Engineer: The target is the type VI secretion system tube protein TssD, from Enterobacterales.

Target sequence: MSDIIYMRVEGRSQNLLSQNASSFASIGNKYQIGHEDECYIYHVNSSAYRDLATNIGHMSLTKLIDRATPLLSLALSNEEELNIEMSFYRHTGTQSYELYFKTIFKKAYITQQNIAMGNDSAQSDIETLMVRYGDVTHKHVTANTHGYIVWSDKQKQD

Starting minibinder sequence: HRAELAAQLREQAKEFFLRFYERFADRLAELARLARSSSSEARRERRELAREIQKELQELLEEQEETAEEIIESFNRSSSRSRRRHH

Here is the predicted structure of the unmutated complex.
């Protein structure tokens, strides 16, 4: 039983890149009711480091290949500035899932895109993105009155 | 059968994305080259090329989405007719 991660991507040129990314037409049986305008994310790794005068964050993620994929290719080639919002859901026992954590990356740029496609299951159809960002905000979401789990990307390599 | 429909849509989407990259690869590479240049002429060319690619891409995504909807409707019609009960 694992967390569910969704990504909303907005760009200065293309506006909502993740529009319909998790619709049935986009990803078939992996469609996400109520989250159609978000990408379905398998894994996220984030790190940050300090150089002389600035902190620069890096993030990598793996996701389903979806309707956003070609738009992300354009954003990579055009060095399009993005705002990326990650939403984290956890299993609640008898309920499906609840939102417990959000991370918002601003002044984000895709630096690398890797596409792996095969003729088998969706596991072989994976997009990996490398992203650098100027700003990150972690939001703790109180799920009703039963507490919450803080998950944060550290801005240091540890 | 909804599992068969989902598999058909996934394969159609994969074929579409592969054709997208084949069609746009050269222009995306040119765009990346222009983005690395600091000249004002390169910036103007970059904006125009990106706008053209974005427009074509949006049109193709709409066409792909329409094709997917047609596949779903066709499957639903077939499923309705073939779902007559036999006991």

Analyst: All structures, and all judgments of whether a change raises, lowers or preserves binding, are computed rather than measured.

Engineer: In the first round, is the binder's Leu28Ala variant expected to keep, gain or lose binding?

Analyst: Likely to lose binding, by a large margin. Leu28, in the binder's first helix, rests against target Ser73, Leu74 and Ser77, and its backbone hydrogen-bonds to Ser77. With alanine, the binder cannot be placed reliably on the target, suggesting that a methyl group is too small to cover this patch. Leucine stays.

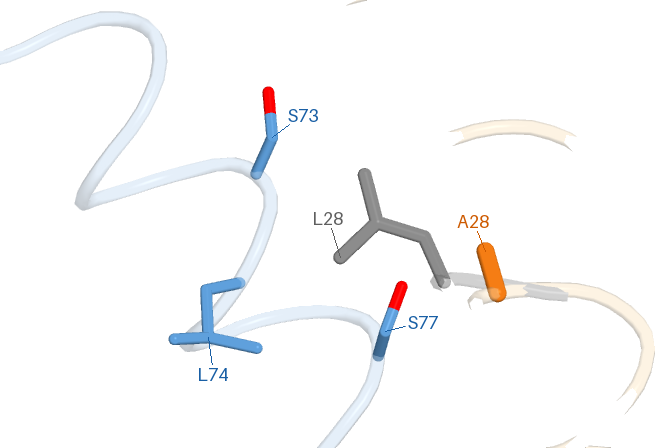
Leu28Ala, with the old side chain in gray, the new one in orange, and target Ser73, Leu74 and Ser77 in blue. Each close-up shows one of several predicted models, with close polar atoms joined by dashes; the text goes by what most predictions agree on, which may be fewer bonds.

Engineer: Would Ala6Gly be a gain or a loss for binding?

Analyst: A predicted gain. Early in the binder's first helix, alanine only grazes target Asn29, while glycine lightly brushes Phe24, Gly28 and Asn29. Binder Phe17 also gains packing against target Thr69. Removing the methyl may let the helix settle closer, though such faint contacts leave the cause uncertain. This becomes the running best.

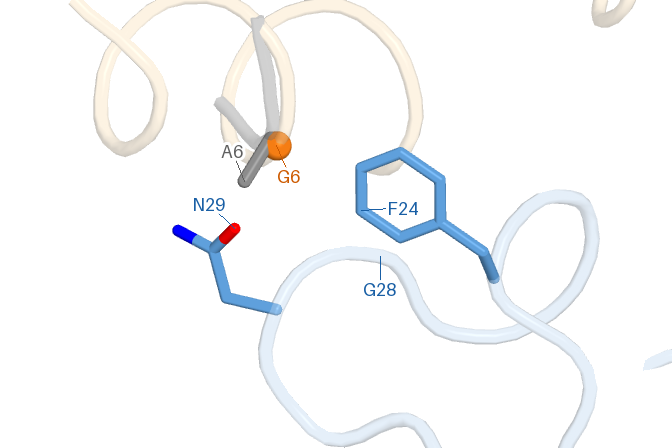
Ala6Gly with target Phe24, Gly28 and Asn29.

Engineer: What's the likely effect of Ser78Glu?

Analyst: Likely no real change. Neither serine nor glutamate makes a lasting target contact from this spot late in the binder's second helix, so the new charge apparently has nothing to act on. Serine is retained.

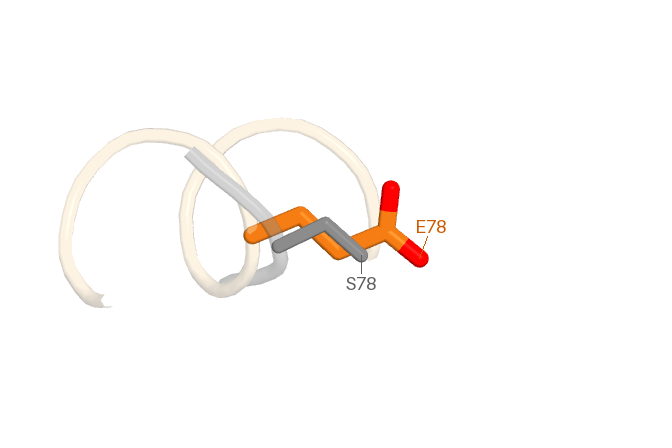
Ser78Glu, with no target residue close enough to be drawn.

Engineer: Would Ala13His make a stronger or a weaker candidate?

Analyst: Neither; it seems equivalent in the predictions. Alanine, in the binder's first helix, just reaches target Ser26, and histidine packs against it more fully. That extra contact brings no evident benefit, so the change is not adopted.

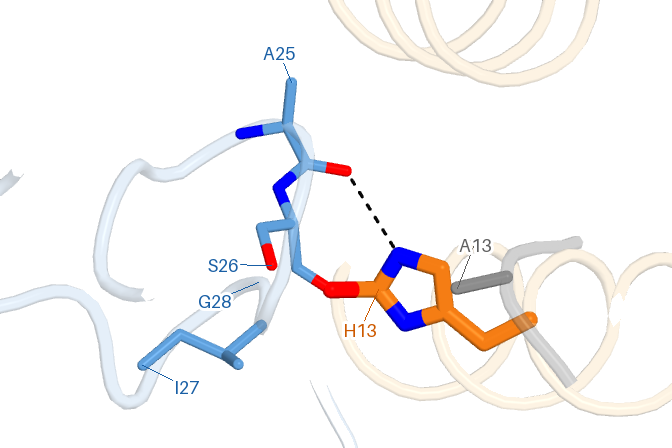
Ala13His with target Ala25, Ser26, Ile27 and Gly28.

Engineer: Does Ala68Lys enhance binding?

Analyst: No, it is predicted to reduce binding. Alanine in the binder's second helix lies against target Ala25. Lysine keeps that contact and adds a hydrogen bond to the Ala25 backbone, but confining a long, charged side chain may cost more than the bond returns. Alanine stays.

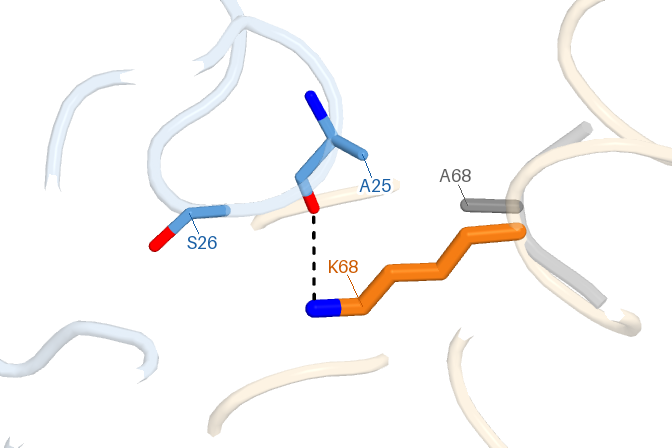
Ala68Lys with target Ala25 and Ser26.

Engineer: What happens to binding when the binder carries Leu9Phe?

Analyst: Modelled binding deteriorates. Both side chains reach from the first helix to pack against target Phe24, but with phenylalanine, binder Leu18 loses its contact with target Met117. The larger ring may nudge the helix and loosen packing farther along. The change is dropped.

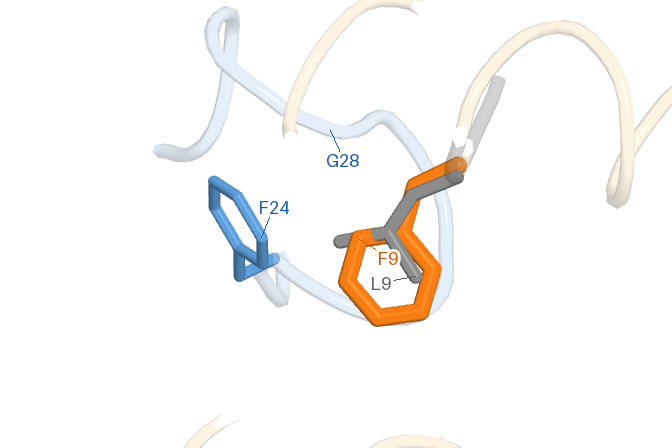
Leu9Phe with target Phe24 and Gly28.

Engineer: Is Tyr21His expected to keep, gain or lose binding?

Analyst: Likely to keep it. Tyrosine, in the binder's first helix, hydrogen-bonds to target Ser73 and Gln113, whereas histidine has no persistent contact. Those bonds appear to add little, perhaps because water can satisfy the same groups. The running best keeps tyrosine.

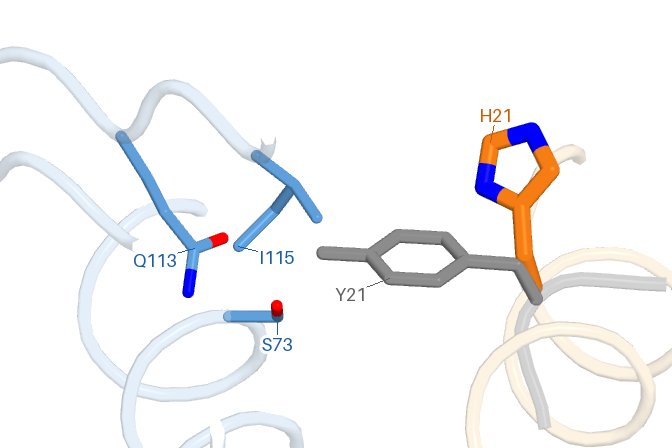
Tyr21His with target Ser73, Gln113 and Ile115.

Engineer: Would Leu31Lys be a gain or a loss?

Analyst: A large predicted loss. Leucine in the binder's first helix covers target Ser77 and Asn78. Lysine hydrogen-bonds to both and still packs against Ser77, but binder Leu28 loses its packing with target Leu74 and Ser77, as does binder Ala35 with target Glu79. The polar bonds seem a poor trade for that close fit. Leucine stays.

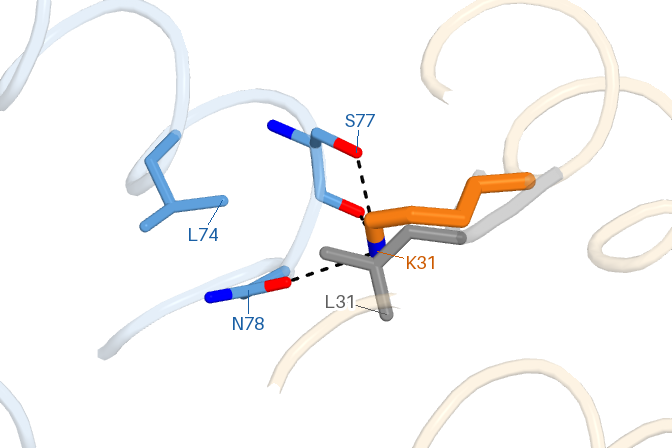
Leu31Lys with target Leu74, Ser77 and Asn78.

Engineer: What's the likely effect of Ala50Leu?

Analyst: Likely little difference. From the binder's second helix, alanine skims target Leu74 and Asn78, and leucine packs against both. However, binder Gln54 stops packing against target Gln14 and Leu74, so the gain and loss may cancel. The change is not carried forward.

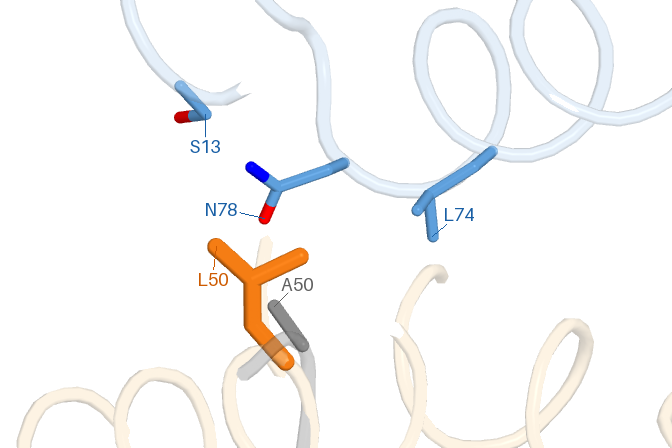
Ala50Leu with target Ser13, Leu74 and Asn78.

Engineer: Would Ala32Asp make a stronger or a weaker candidate?

Analyst: Weaker, the predictions suggest. Either residue at this first-helix position only brushes target Ser77, but the surroundings shift. Binder Arg46 gains a salt bridge with target Glu79, a hydrogen bond to the Ser77 backbone and packing against Asn78, while losing a hydrogen bond to Asn78. Binder Leu31 and Ala35 lose their packing with target Asn78 and Glu79, respectively. The carboxylate may disturb a snug region, and alanine is retained.

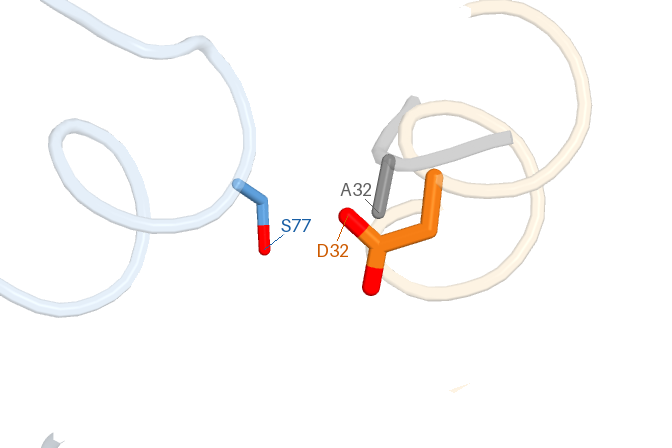
Ala32Asp with target Ser77.

Engineer: Does Leu28Tyr enhance binding?

Analyst: No, predicted binding is about unaltered. In the running best, leucine lies against target Leu74 and Ser77; tyrosine covers these and Ser73. Binder Gly6 gains a backbone hydrogen bond with target Asn29, and binder Arg10 meets target Lys30 and Asp125. Meanwhile, binder Leu5 leaves target Phe24, and binder Lys14 leaves target Met117 and Gly118. Taken with the alanine round, this suggests that position 28 needs bulk but accepts different shapes. Leucine stays.

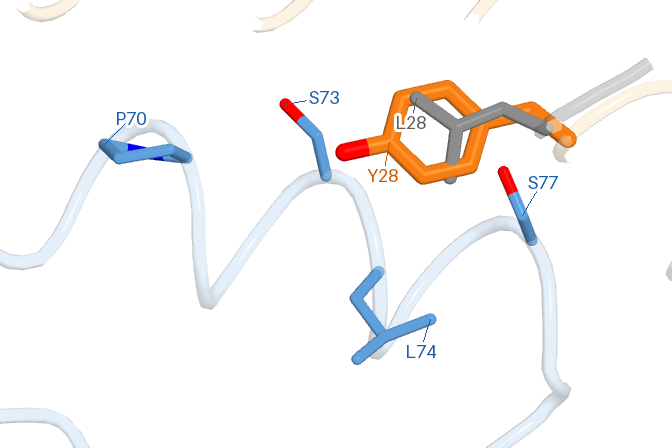
Leu28Tyr with target Pro70, Ser73, Leu74 and Ser77.

Engineer: What happens to binding when the binder carries Arg46His?

Analyst: It is expected to deteriorate. Arginine, in the binder's second helix, hydrogen-bonds to both the backbone and the side chain of target Asn78. Histidine packs against Asn78 and bonds to its side chain but misses the backbone, plausibly because it is shorter. Arginine stays.

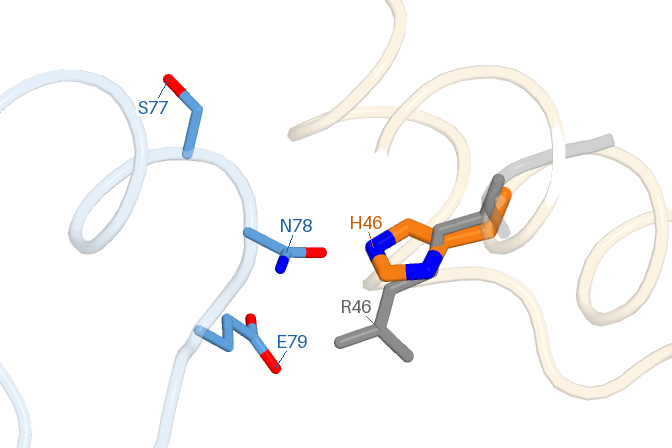
Arg46His with target Ser77, Asn78 and Glu79.

Engineer: Is Leu31Ser expected to keep, gain or lose binding?

Analyst: Likely to lose a great deal. Serine replaces leucine's packing against target Ser77 and Asn78 with hydrogen bonds. Binder Lys14, Phe17 and Leu28 lose packing with target Met117, Thr69 and Ser77, respectively, and binder Arg10 comes near the like charge of target Lys30. Since both a long and a short polar residue fare badly here, leucine's nonpolar bulk is probably what matters, and it is kept.

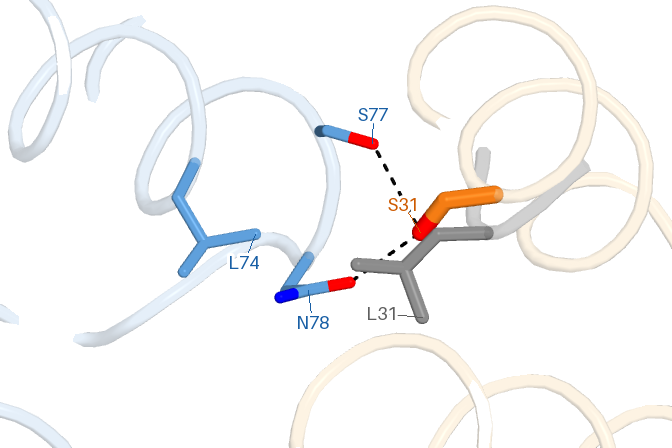
Leu31Ser with target Leu74, Ser77 and Asn78.

Engineer: Would Arg46Leu be a gain or a loss?

Analyst: A large loss in computed binding. Leucine rests against target Asn78 but makes neither of arginine's hydrogen bonds. Elsewhere, binder Tyr21 replaces Phe20 in packing against target Ser73, and binder Glu65 meets target Arg67. Histidine keeps part of the bonding and suffers less, which suggests that these particular hydrogen bonds matter. The change is dropped.

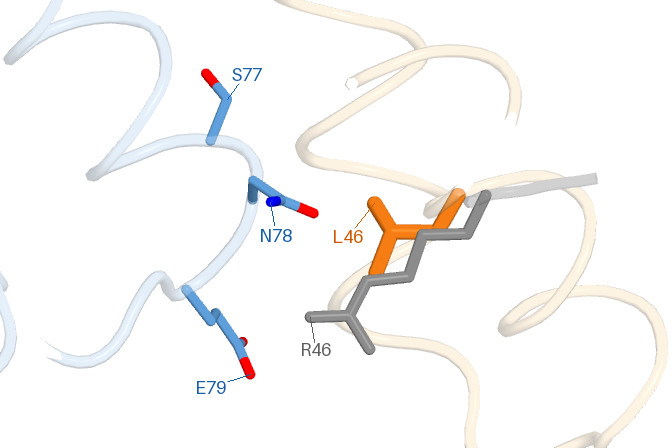
Arg46Leu with target Ser77, Asn78 and Glu79.

Engineer: What's the likely effect of Ile72Leu?

Analyst: Likely a loss in binding. Both isomers pack against target Phe24 from the binder's second helix, so the contacts do not explain the difference. Isoleucine stays.

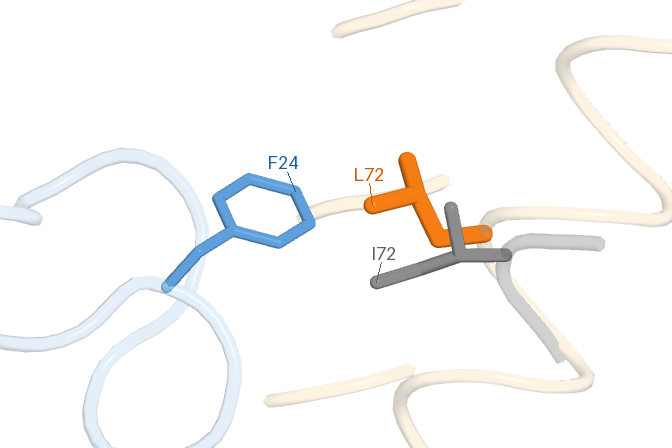
Ile72Leu with target Phe24.

Engineer: Would Ala13Thr make a stronger or a weaker candidate?

Analyst: Stronger, by prediction. Where alanine only grazes target Ser26, threonine packs against Ser26 and Asp66 and hydrogen-bonds to the backbone of Ala25 and Ser26. Binder Tyr21 loses its bond to target Ser73, which already looks dispensable. Histidine at position 13 adds packing without benefit, so threonine's advantage may come from a compact side chain that puts a hydroxyl beside the target backbone. The change is kept.

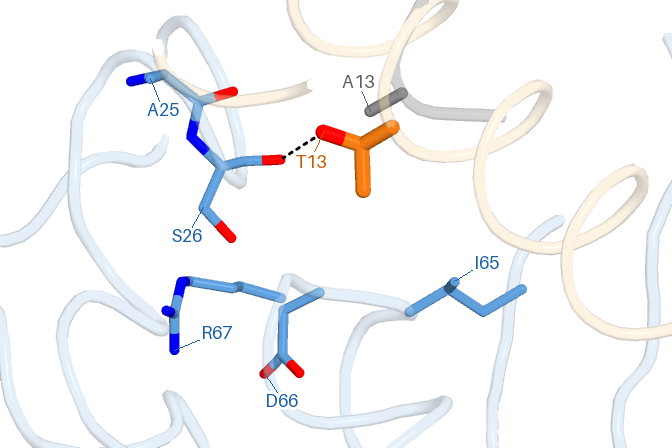
Ala13Thr with target Ala25, Ser26, Ile65, Asp66 and Arg67.

Engineer: Which design is best overall?

Analyst: The one carrying Ala6Gly+Ala13Thr. It is predicted to bind far better than the start, and its interface is modelled with confidence.

Final sequence: HRAELGAQLREQTKEFFLRFYERFADRLAELARLARSSSSEARRERRELAREIQKELQELLEEQEETAEEIIESFNRSSSRSRRRHH

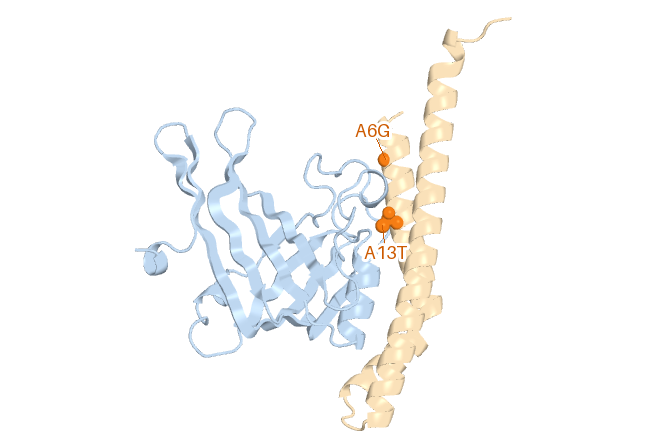
The whole final complex, with the target in pale blue, the binder in pale orange and Ala6Gly+Ala13Thr marked by orange spheres.

Engineer: What does this target want from a binder?

Analyst: The predictions favor nonpolar cover along the target helix from Thr69 to Asn78. Binder Phe16, Phe17, Phe20 and Leu57 gather around target Pro70, while binder Ile53 and Leu61 meet target Leu74 and Leu71, though none of these is varied. Toward that helix's end, the binder does best with a bulky residue such as leucine or tyrosine at 28, leucine at 31, alanine rather than aspartate at 32, and arginine at 46 to hydrogen-bond with target Asn78.

Around target Phe24 to Asn29, the predictions favor binder Leu9 and Ile72 against Phe24, glycine at 6, threonine at 13 to engage the target backbone, and alanine over lysine at 68. The final model also has salt bridges from binder Lys14 to target Asp125 and from binder Glu65 to target Arg67.

They disfavor shrinking binder position 28 to alanine, making 31 polar, or giving up the hydrogen bonds at 46, and even the nonpolar swaps tried at 9 and 72 lower predicted binding. The changes tried at binder positions 21, 50 and 78 make little difference. New hydrogen bonds are no guarantee of a predicted gain, particularly when they come at the expense of existing packing.